Substitutions in a minibinder against a cytochrome c domain-containing protein

The target was a cytochrome c domain-containing protein from Alphaproteobacteria.

Target sequence: MADTHPTLEAADIELGEYLSSGCTSCHLISGEQSNIPSIVGWELEGFIYVLEAYRSGELENEVMQNIALSLDDEEILSLAAYFFTVGRDQETE

Starting binder, 67 residues: PRAARIARMLLRSARHSVGPLRIVRQMFTQMIDKIERSGDDSEEAREDKRIFLEAREIAERMIRELN

Modelled complex:
């Protein structure tokens, strides 16, 4: 099978970390003051799918669609890798 | 079908944390609502709805197990 899924090797995690502040301003890790769920701990494929679905309009949410439209494929991969890595590190707690 | 592959992938990708599981649960609800509002009563639409209903129940169970 020549089809390879996105990998951490292809991802720019530093770019993902830089971009992540735009996500975590609303997607707090936890807290009873927020109804917006954390986005830490996704596997890469699911994270990418969700943002692509908002960008295409397959999934509807006006705020998330606008955010997703501002991101290109490299930025989505970088964010996916960042939040996957953060989630993996949190499992050691 | 495609719906089943998507549902399985999303559950697998989100299963480690409550936050992603809450997102996936809401996504399944939206997919169900879109089918219901469309008025599409085809066999394909009914199968998709059933798949997303089952997947949402699985996500809810996973959330309870992590809490």
């Amino acid at each position: 099978m020549a089809d390879t899924h996105p990998t951490l090797e292809a991802a720019d995690i530093e770019l993902g970390e830089y971009l992540s502040s735009g996500c975590t301003s609303c997607h707090l890790i936890s807290g009873e003051q927020s109804n917006i769920p954390s986005i830490v701990g996704w596997e890469l494929e699911g994270f990418i799918y969700v943002l692509e679905a908002y960008r295409s309009g397959e999934l509807e949410n006006e705020v998330m669609q606008n955010i997703a439209l501002s991101l290109d494929d490299e930025e989505i991969l970088s964010l996916a890798a960042y939040f996957f890595t953060v989630g993996r590190d949190q499992e050691t707690e | 079908p495609r719906a089943a592959r998507i549902a399985r992938m999303l559950l697998r990708s989100a299963r480690h944390s409550v936050g992603p599981l809450r997102i996936v649960r809401q996504m399944f609800t939206q997919m169900i609502d879109k089918i219901e509002r469309s008025g599409d009563d085809s066999e394909e639409a009914r199968e998709d709805k059933r798949i997303f209903l089952e997947a949402r129940e699985i996500a809810e169970r996973m959330i309870r197990e992590l809490n």

All structures and effects described here were predicted by computation, and none was measured in the laboratory.

1. The first round tested V18I in helix 2 of the binder, where V18 made no persistent contact with the target. Predicted stability was essentially unchanged, and the starting sequence remained the working design. I18 also stayed clear of the target, so its extra methylene group probably had nothing to pack against.

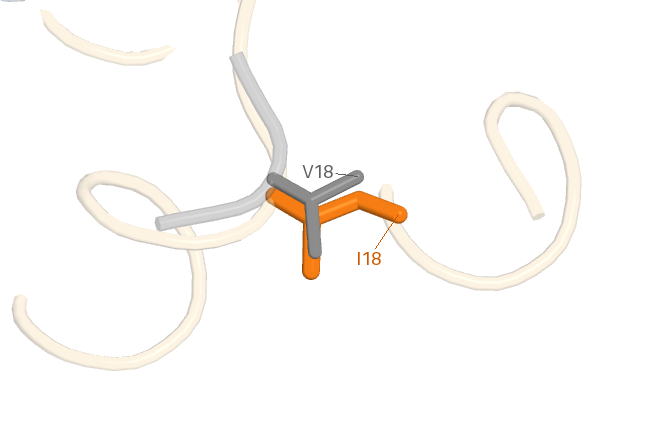
The binder's V18I substitution, with the old side chain in gray and the new one in orange; target residues, blue in these close-ups, are too distant to appear here. Here and below, any dashes link polar atoms that lie close in one sampled model; the discussion ignores those that don't recur across predictions.

2. L10G/A14K altered two positions in helix 1. L10 had rested against the target's Y49, and A14 against its W42. The pair was predicted to destabilize the complex severely and was discarded. No reliable binding arrangement emerged, so the new contacts could not be assessed. Glycine removes a hydrophobic side chain and tends to loosen a helix, while lysine puts a long, charged chain where a methyl group had met an aromatic ring. Either could have caused the loss.

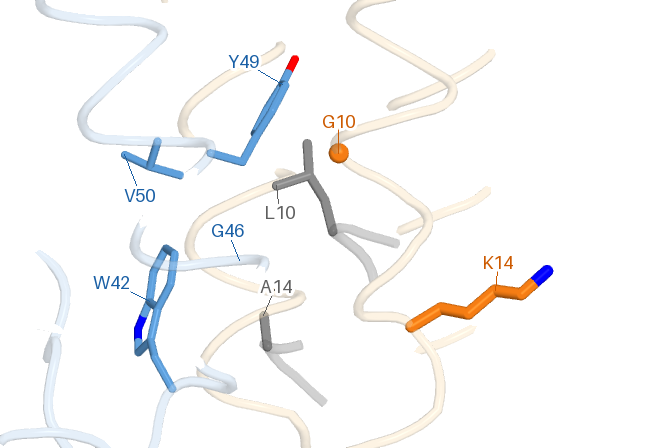
L10G/A14K in the binder, shown with target residues W42, G46, Y49 and V50.

3. Nearer the start of helix 1, I6 lay against the target's Y49 and was exchanged in the substitution I6M. This brought neither a predicted gain nor a predicted loss, and isoleucine was retained. M6 touched the same tyrosine, suggesting that a branched and an unbranched hydrophobic side chain could cover this part of the ring about equally well.

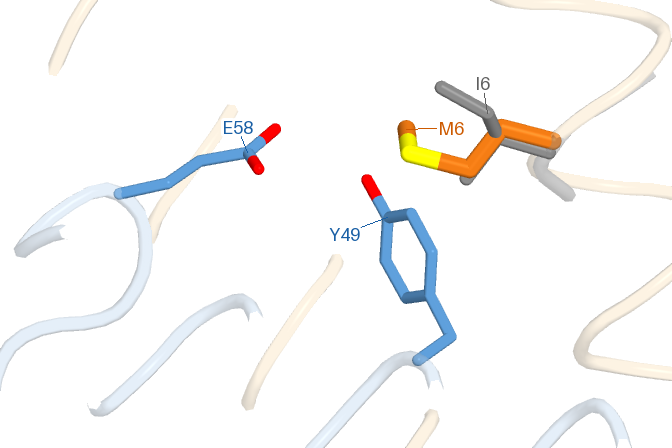
The binder's I6M substitution beside target residues Y49 and E58.

4. S17F changed the loop between the binder's first two helices, where S17 only grazed the target's V40 and G41. The result was a predicted gain, and this variant became the working design. F17 packed against V40 and G41 and also reached the target's helical residues G87 and E91. Because glycine has no side chain, it leaves backbone exposed for a flat ring to lie against. The phenylalanine probably helped by covering surface that serine was too small to reach.

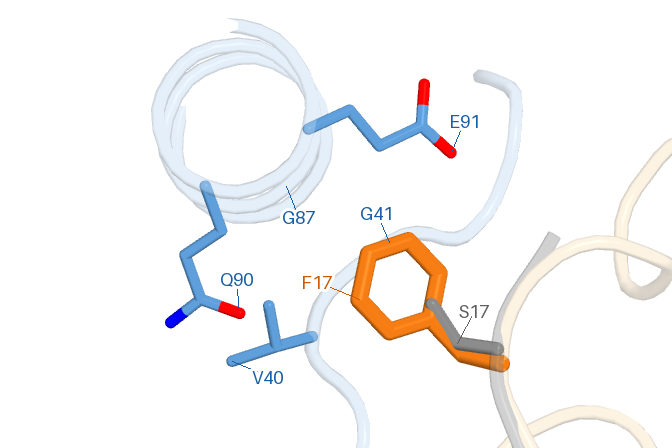
S17F in the binder loop, with target residues V40, G41, G87, Q90 and E91.

5. In helix 2, I23 sat against the target's P37 and W42. Its substitution, I23E, produced a large predicted loss and was not kept. E23 instead touched the target's S38 and formed a hydrogen bond with it. Elsewhere, binder M27 came against W42, but binder F17 lost the target's V40, and binder R22 lost both its packing against P37 and a hydrogen bond to the backbone of the target's N35. A carboxylate is costly to remove from water, and the new hydrogen bond apparently could not repay the loss of hydrophobic packing against the proline and tryptophan rings.

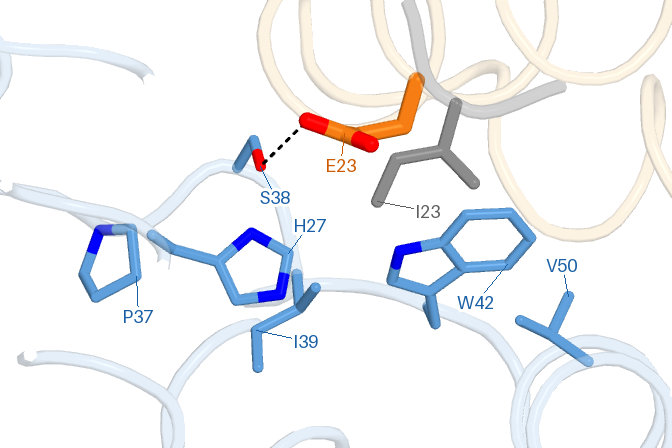
The binder's I23E substitution among target residues H27, P37, S38, I39, W42 and V50.

6. A14L, made alone, enlarged the helix 1 residue whose methyl group touched the target's W42. It was predicted to destabilize the complex greatly, so alanine stayed. The variant could not be placed on the target with confidence. Since leucine is also hydrophobic and favors helices, size was the likely difficulty: the space beside W42 seemed too tight for it. Similar crowding may have affected the lysine in round 2.

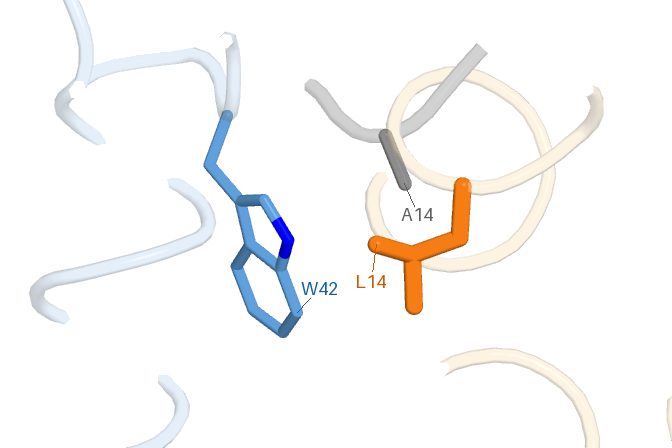
A14L in the binder, next to the target's W42.

7. R22E reversed a charge in helix 2. R22 had packed against the target's P37 and donated a hydrogen bond to the backbone of its N35. The predicted effect was negligible, and the working design did not change. E22 gave up the hydrogen bond but still touched P37. That bond therefore appeared dispensable, perhaps because water could replace it, while the methylene groups of either side chain could lie against the proline.

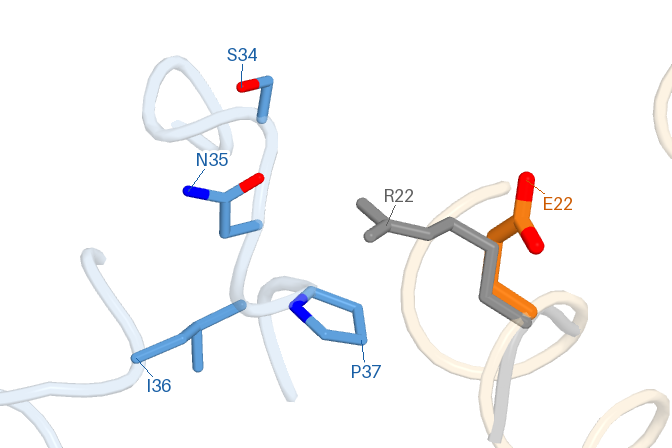
The binder's R22E substitution near target residues S34, N35, I36 and P37.

8. R22E/V24L combined the same charge reversal with a substitution two positions along. In the working design, R22 still contacted the target's N35 and P37, and V24 touched its W42. Together the substitutions were predicted to stabilize the complex, and both were carried forward. E22 kept only the P37 contact, and L24 packed against W42. Binder L10 gained contact with the target's G46, whereas binder M27 drew away from the target's Y49 and V50, and binder Q30 from its L59. As R22E alone had been neutral, V24L was the likelier source of the gain. Leucine reaches farther than valine and suits a helix better, either of which could have improved the fit around the tryptophan.

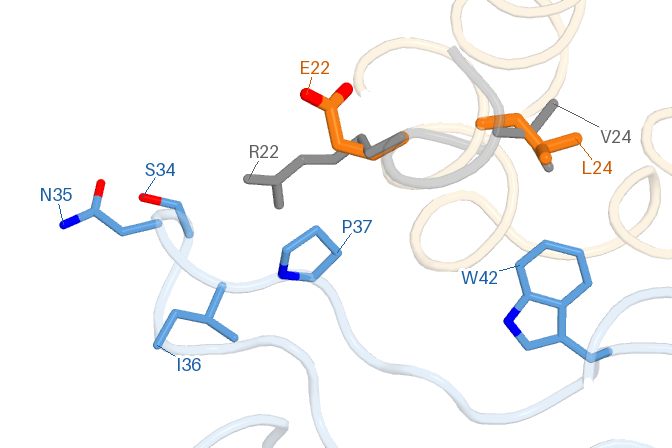
R22E/V24L in the binder, with target residues S34, N35, I36, P37 and W42.

9. A14S added a hydroxyl group to the binder alanine that faced the target's W42. A predicted loss followed, though a smaller one than with leucine, and the substitution was dropped. S14 still touched W42, and binder Q30 regained the target's L59. Serine probably fitted the space but brought a polar group into nonpolar surroundings, and it is also a weaker helix former. Taken with the leucine and lysine variants, this suggested that position 14 needed to be both small and nonpolar.

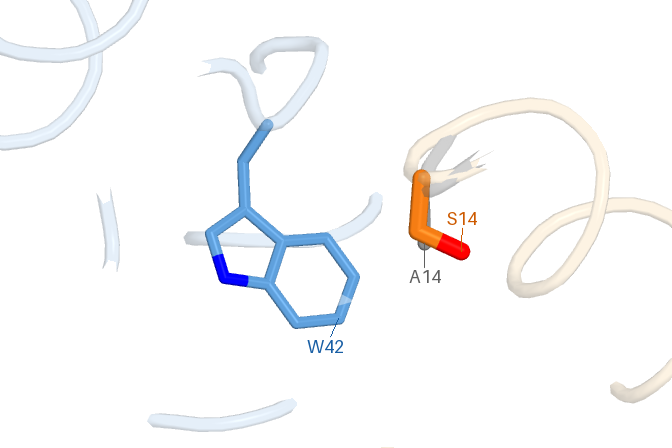
A14S in the binder, beside the target's W42.

10. P20M/K34H changed two widely separated residues of helix 2. P20 had packed against the target's W42, while K34 formed a hydrogen bond to the backbone of the target's E58 and a salt bridge with its E60. The predicted loss was large, and the working design was left as it was. There was no dependable model of the complex. Methionine may have disturbed the compact fit of proline against the tryptophan, and histidine, shorter than lysine and mostly uncharged, may have failed to maintain the polar contacts. The two effects could not be separated.

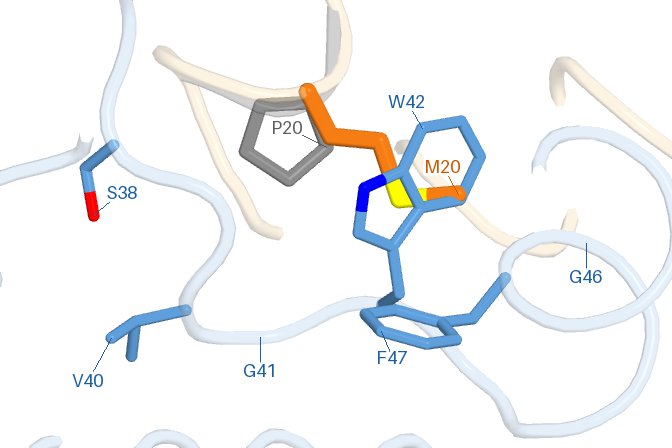
The binder's P20M substitution, with the variant superimposed on the earlier design's pose, near target residues S38, V40, G41, W42, G46 and F47.

11. Next came F17V/P20Q. Binder F17 covered the target's V40, G41, G87 and E91, and binder P20 lay against its W42. This combination was predicted to destabilize the complex strongly and was set aside. Its position on the target was uncertain. Valine could hardly span the surface covered by phenylalanine, and glutamine would bring a flexible, polar chain to the tryptophan. Both variants lacking P20 had now fared badly, which hinted that the proline mattered, although each carried a second substitution.

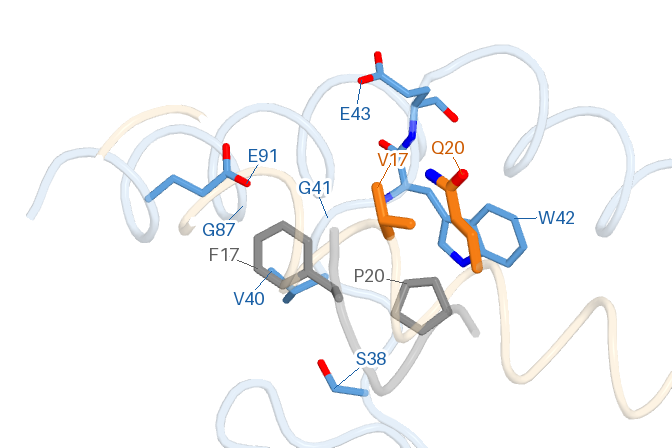
F17V/P20Q in the binder, overlaid on the earlier design's pose, with target residues S38, V40, G41, W42, E43, G87 and E91.

12. L10V/R37E paired a substitution in helix 1, where L10 touched the target's G46 and Y49, with one in helix 2, where R37 had no lasting target contact. The outcome was a large predicted loss, and neither was adopted. Again the prediction settled on no clear binding arrangement. A shorter, β-branched valine might have left a gap at G46 and Y49, consistent with the glycine variant of round 2. However, R37E also added negative charge to a binder facing an acidic target, so the loss could not be assigned to L10V alone.

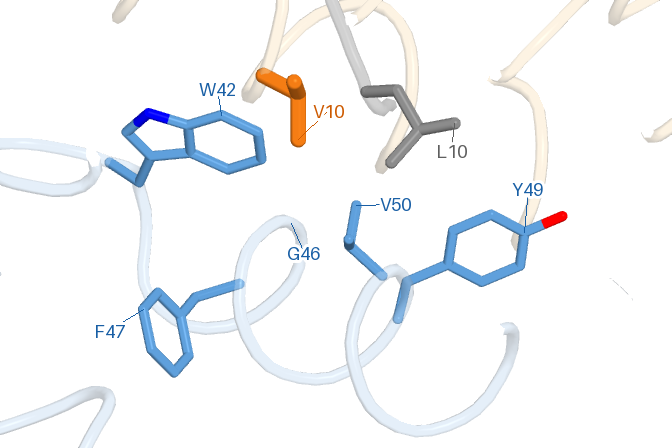
The binder's L10V substitution among target residues W42, G46, F47, Y49 and V50.

13. R61E reversed a charge in helix 3 of the binder, at a residue with no regular target contact. Predicted stability remained about level, and arginine was kept. E61 likewise made no steady contact, and although binder Q30 picked up the target's L59, no benefit was evident. This position was probably too far from the interface for its charge to matter much.

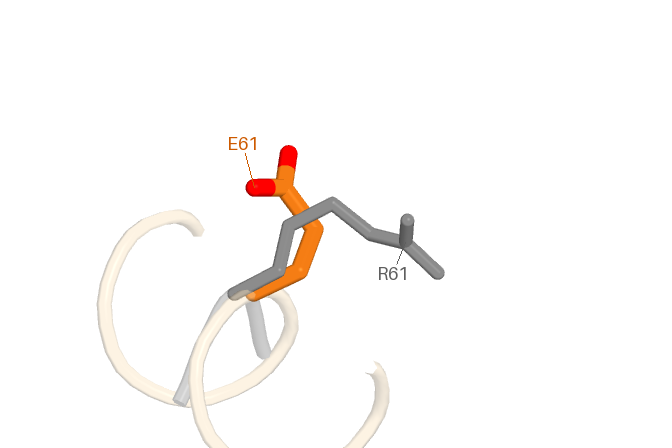
R61E in the binder, with no target residue near enough to be drawn.

14. D41S removed a negative charge from the loop after the binder's helix 2, where D41 did not engage the target consistently. It made no appreciable difference to the predicted complex and was not carried forward. S41 remained out of contact, and the Q30 contact with the target's L59 reappeared as in the previous round. Exchanging small polar residues away from the interface apparently had little consequence.

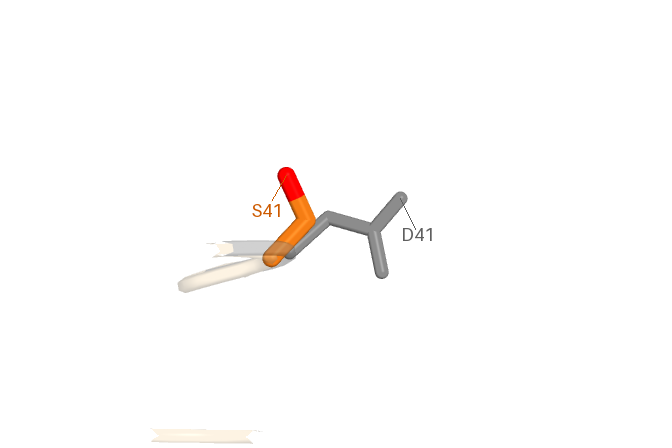
D41S in the binder, with no target residue within drawing range.

15. H16K/Q26W altered two binder residues at the margins of the interface. H16, in the first loop, just brushed the target's E91, and Q26, in helix 2, only skimmed its P37. The pair was predicted to destabilize the complex severely, leaving the working design unchanged. No trustworthy placement of the binder was obtained, and the slight original contacts did not explain so large a loss. Tryptophan may have been too bulky, or lysine may have altered the loop that presented F17.

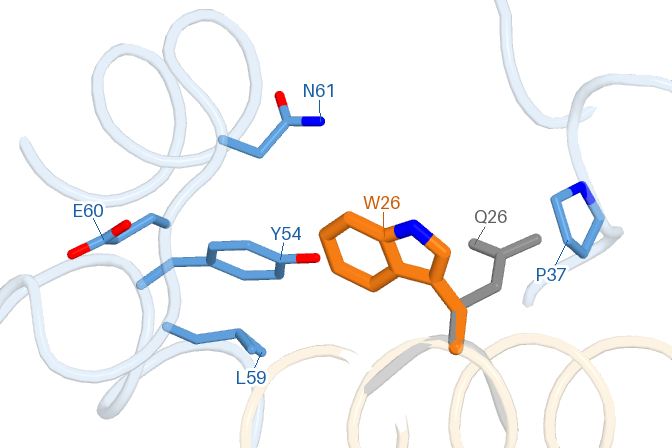
The binder's Q26W substitution, with the variant laid over the earlier design's pose, near target residues P37, Y54, L59, E60 and N61.

16. M27I concerned a helix 2 residue that, since round 8, had packed only against the target's L59. It gave a predicted gain and entered the working design. I27 touched the target's V50 as well as L59, and binder Q30 also returned to L59. Binder R2 formed a salt bridge with the target's E58, and binder R37 replaced K34 as the salt-bridge partner of its E60. The compact, less flexible isoleucine may have fitted the two aliphatic side chains more snugly, with the altered salt bridges possibly contributing too.

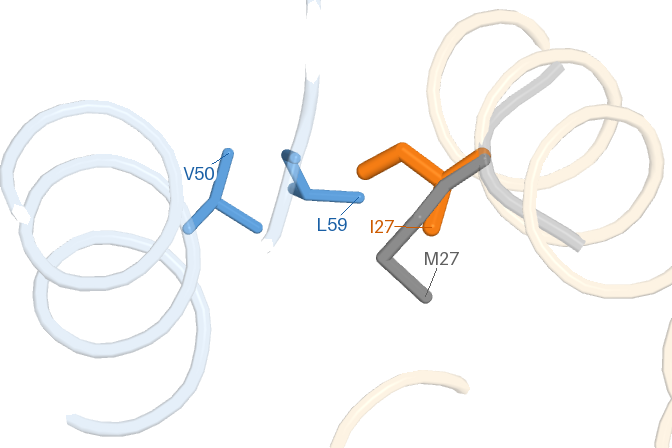
M27I in the binder, against target residues V50 and L59.

17. L24I/I27M exchanged the binder leucine at the target's W42 for its isomer and restored methionine where I27 touched the target's V50 and L59. The variant was predicted to destabilize the complex, so L24 and I27 were retained. I24 still met W42, and M27 reached the target's Y49 in addition to V50 and L59. Touching more of the target thus did not ensure a better predicted fit. Reversing the previous round's gain could account for the loss, leaving the separate effect of L24I unknown.

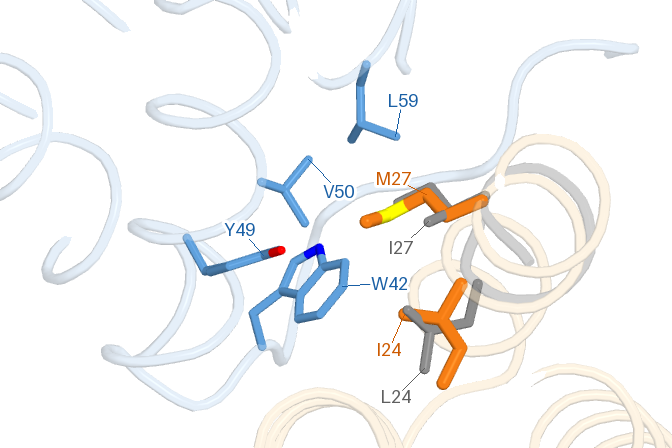
L24I/I27M in the binder, with target residues W42, Y49, V50 and L59.

18. Q26M put a hydrophobic side chain of similar length in place of the binder glutamine that lightly touched the target's P37. Neither a gain nor a loss was predicted, and glutamine stayed. M26 packed more fully against P37, but this peripheral contact apparently added little.

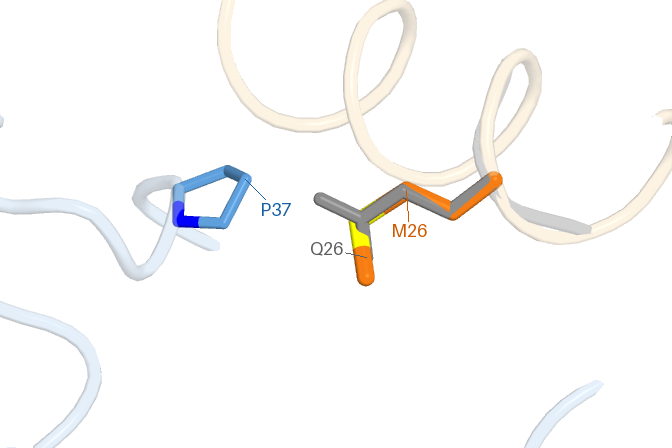
The binder's Q26M substitution beside the target's P37.

The best design overall was the one established in round 16. It carried S17F/R22E/V24L/M27I, had a confidently modelled interface and showed a large predicted gain over the starting binder.

Final binder sequence: PRAARIARMLLRSARHFVGPLEILRQIFTQMIDKIERSGDDSEEAREDKRIFLEAREIAERMIRELN

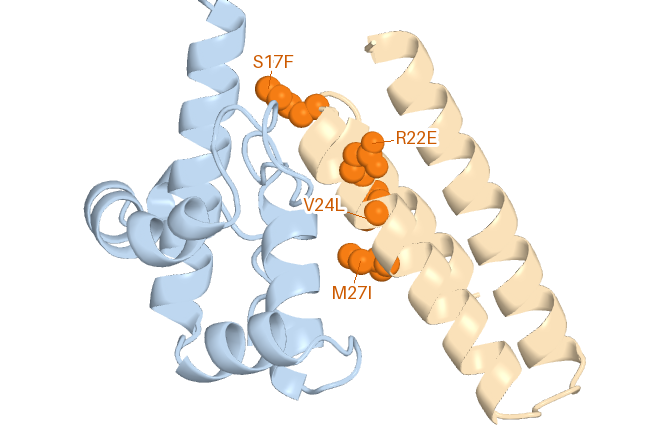
The final complex, with the target in pale blue, the binder in pale orange and the side chains that differ from the start as orange spheres.

For this target, the predictions favor a close hydrophobic fit around W42, supplied by binder residues A14, P20, I23 and L24. Position 14 is best kept small and nonpolar, position 23 hydrophobic, and position 24 as leucine rather than valine. Binder S13 adjoins this cluster, with hydrogen bonds to the backbone of the target's E43 and G46, while binder I6, M9 and L10 cover the target's Y49. An aromatic ring at binder position 17 suits the surface formed by the target's V40, G41, G87 and E91, and isoleucine at position 27 suits its V50 and L59 better than methionine does.

Around this core, the modelled complex pairs binder R2, R12 and R37 with the target's E58, E45 and E60, respectively, and binder Q30 and K34 form hydrogen bonds to the backbone of E60 and E58. None of these polar residues was tested alone. The predictions argue most clearly against bulk or polarity at binder position 14 and negative charge at position 23. They also advise caution in shortening L10, replacing P20 or placing tryptophan at position 26, though that evidence comes only from paired substitutions. Single changes at binder positions 6, 18, 22, 26, 41 and 61 had little predicted effect, whereas the predicted gains came with better-fitting nonpolar side chains at positions that already touched the target.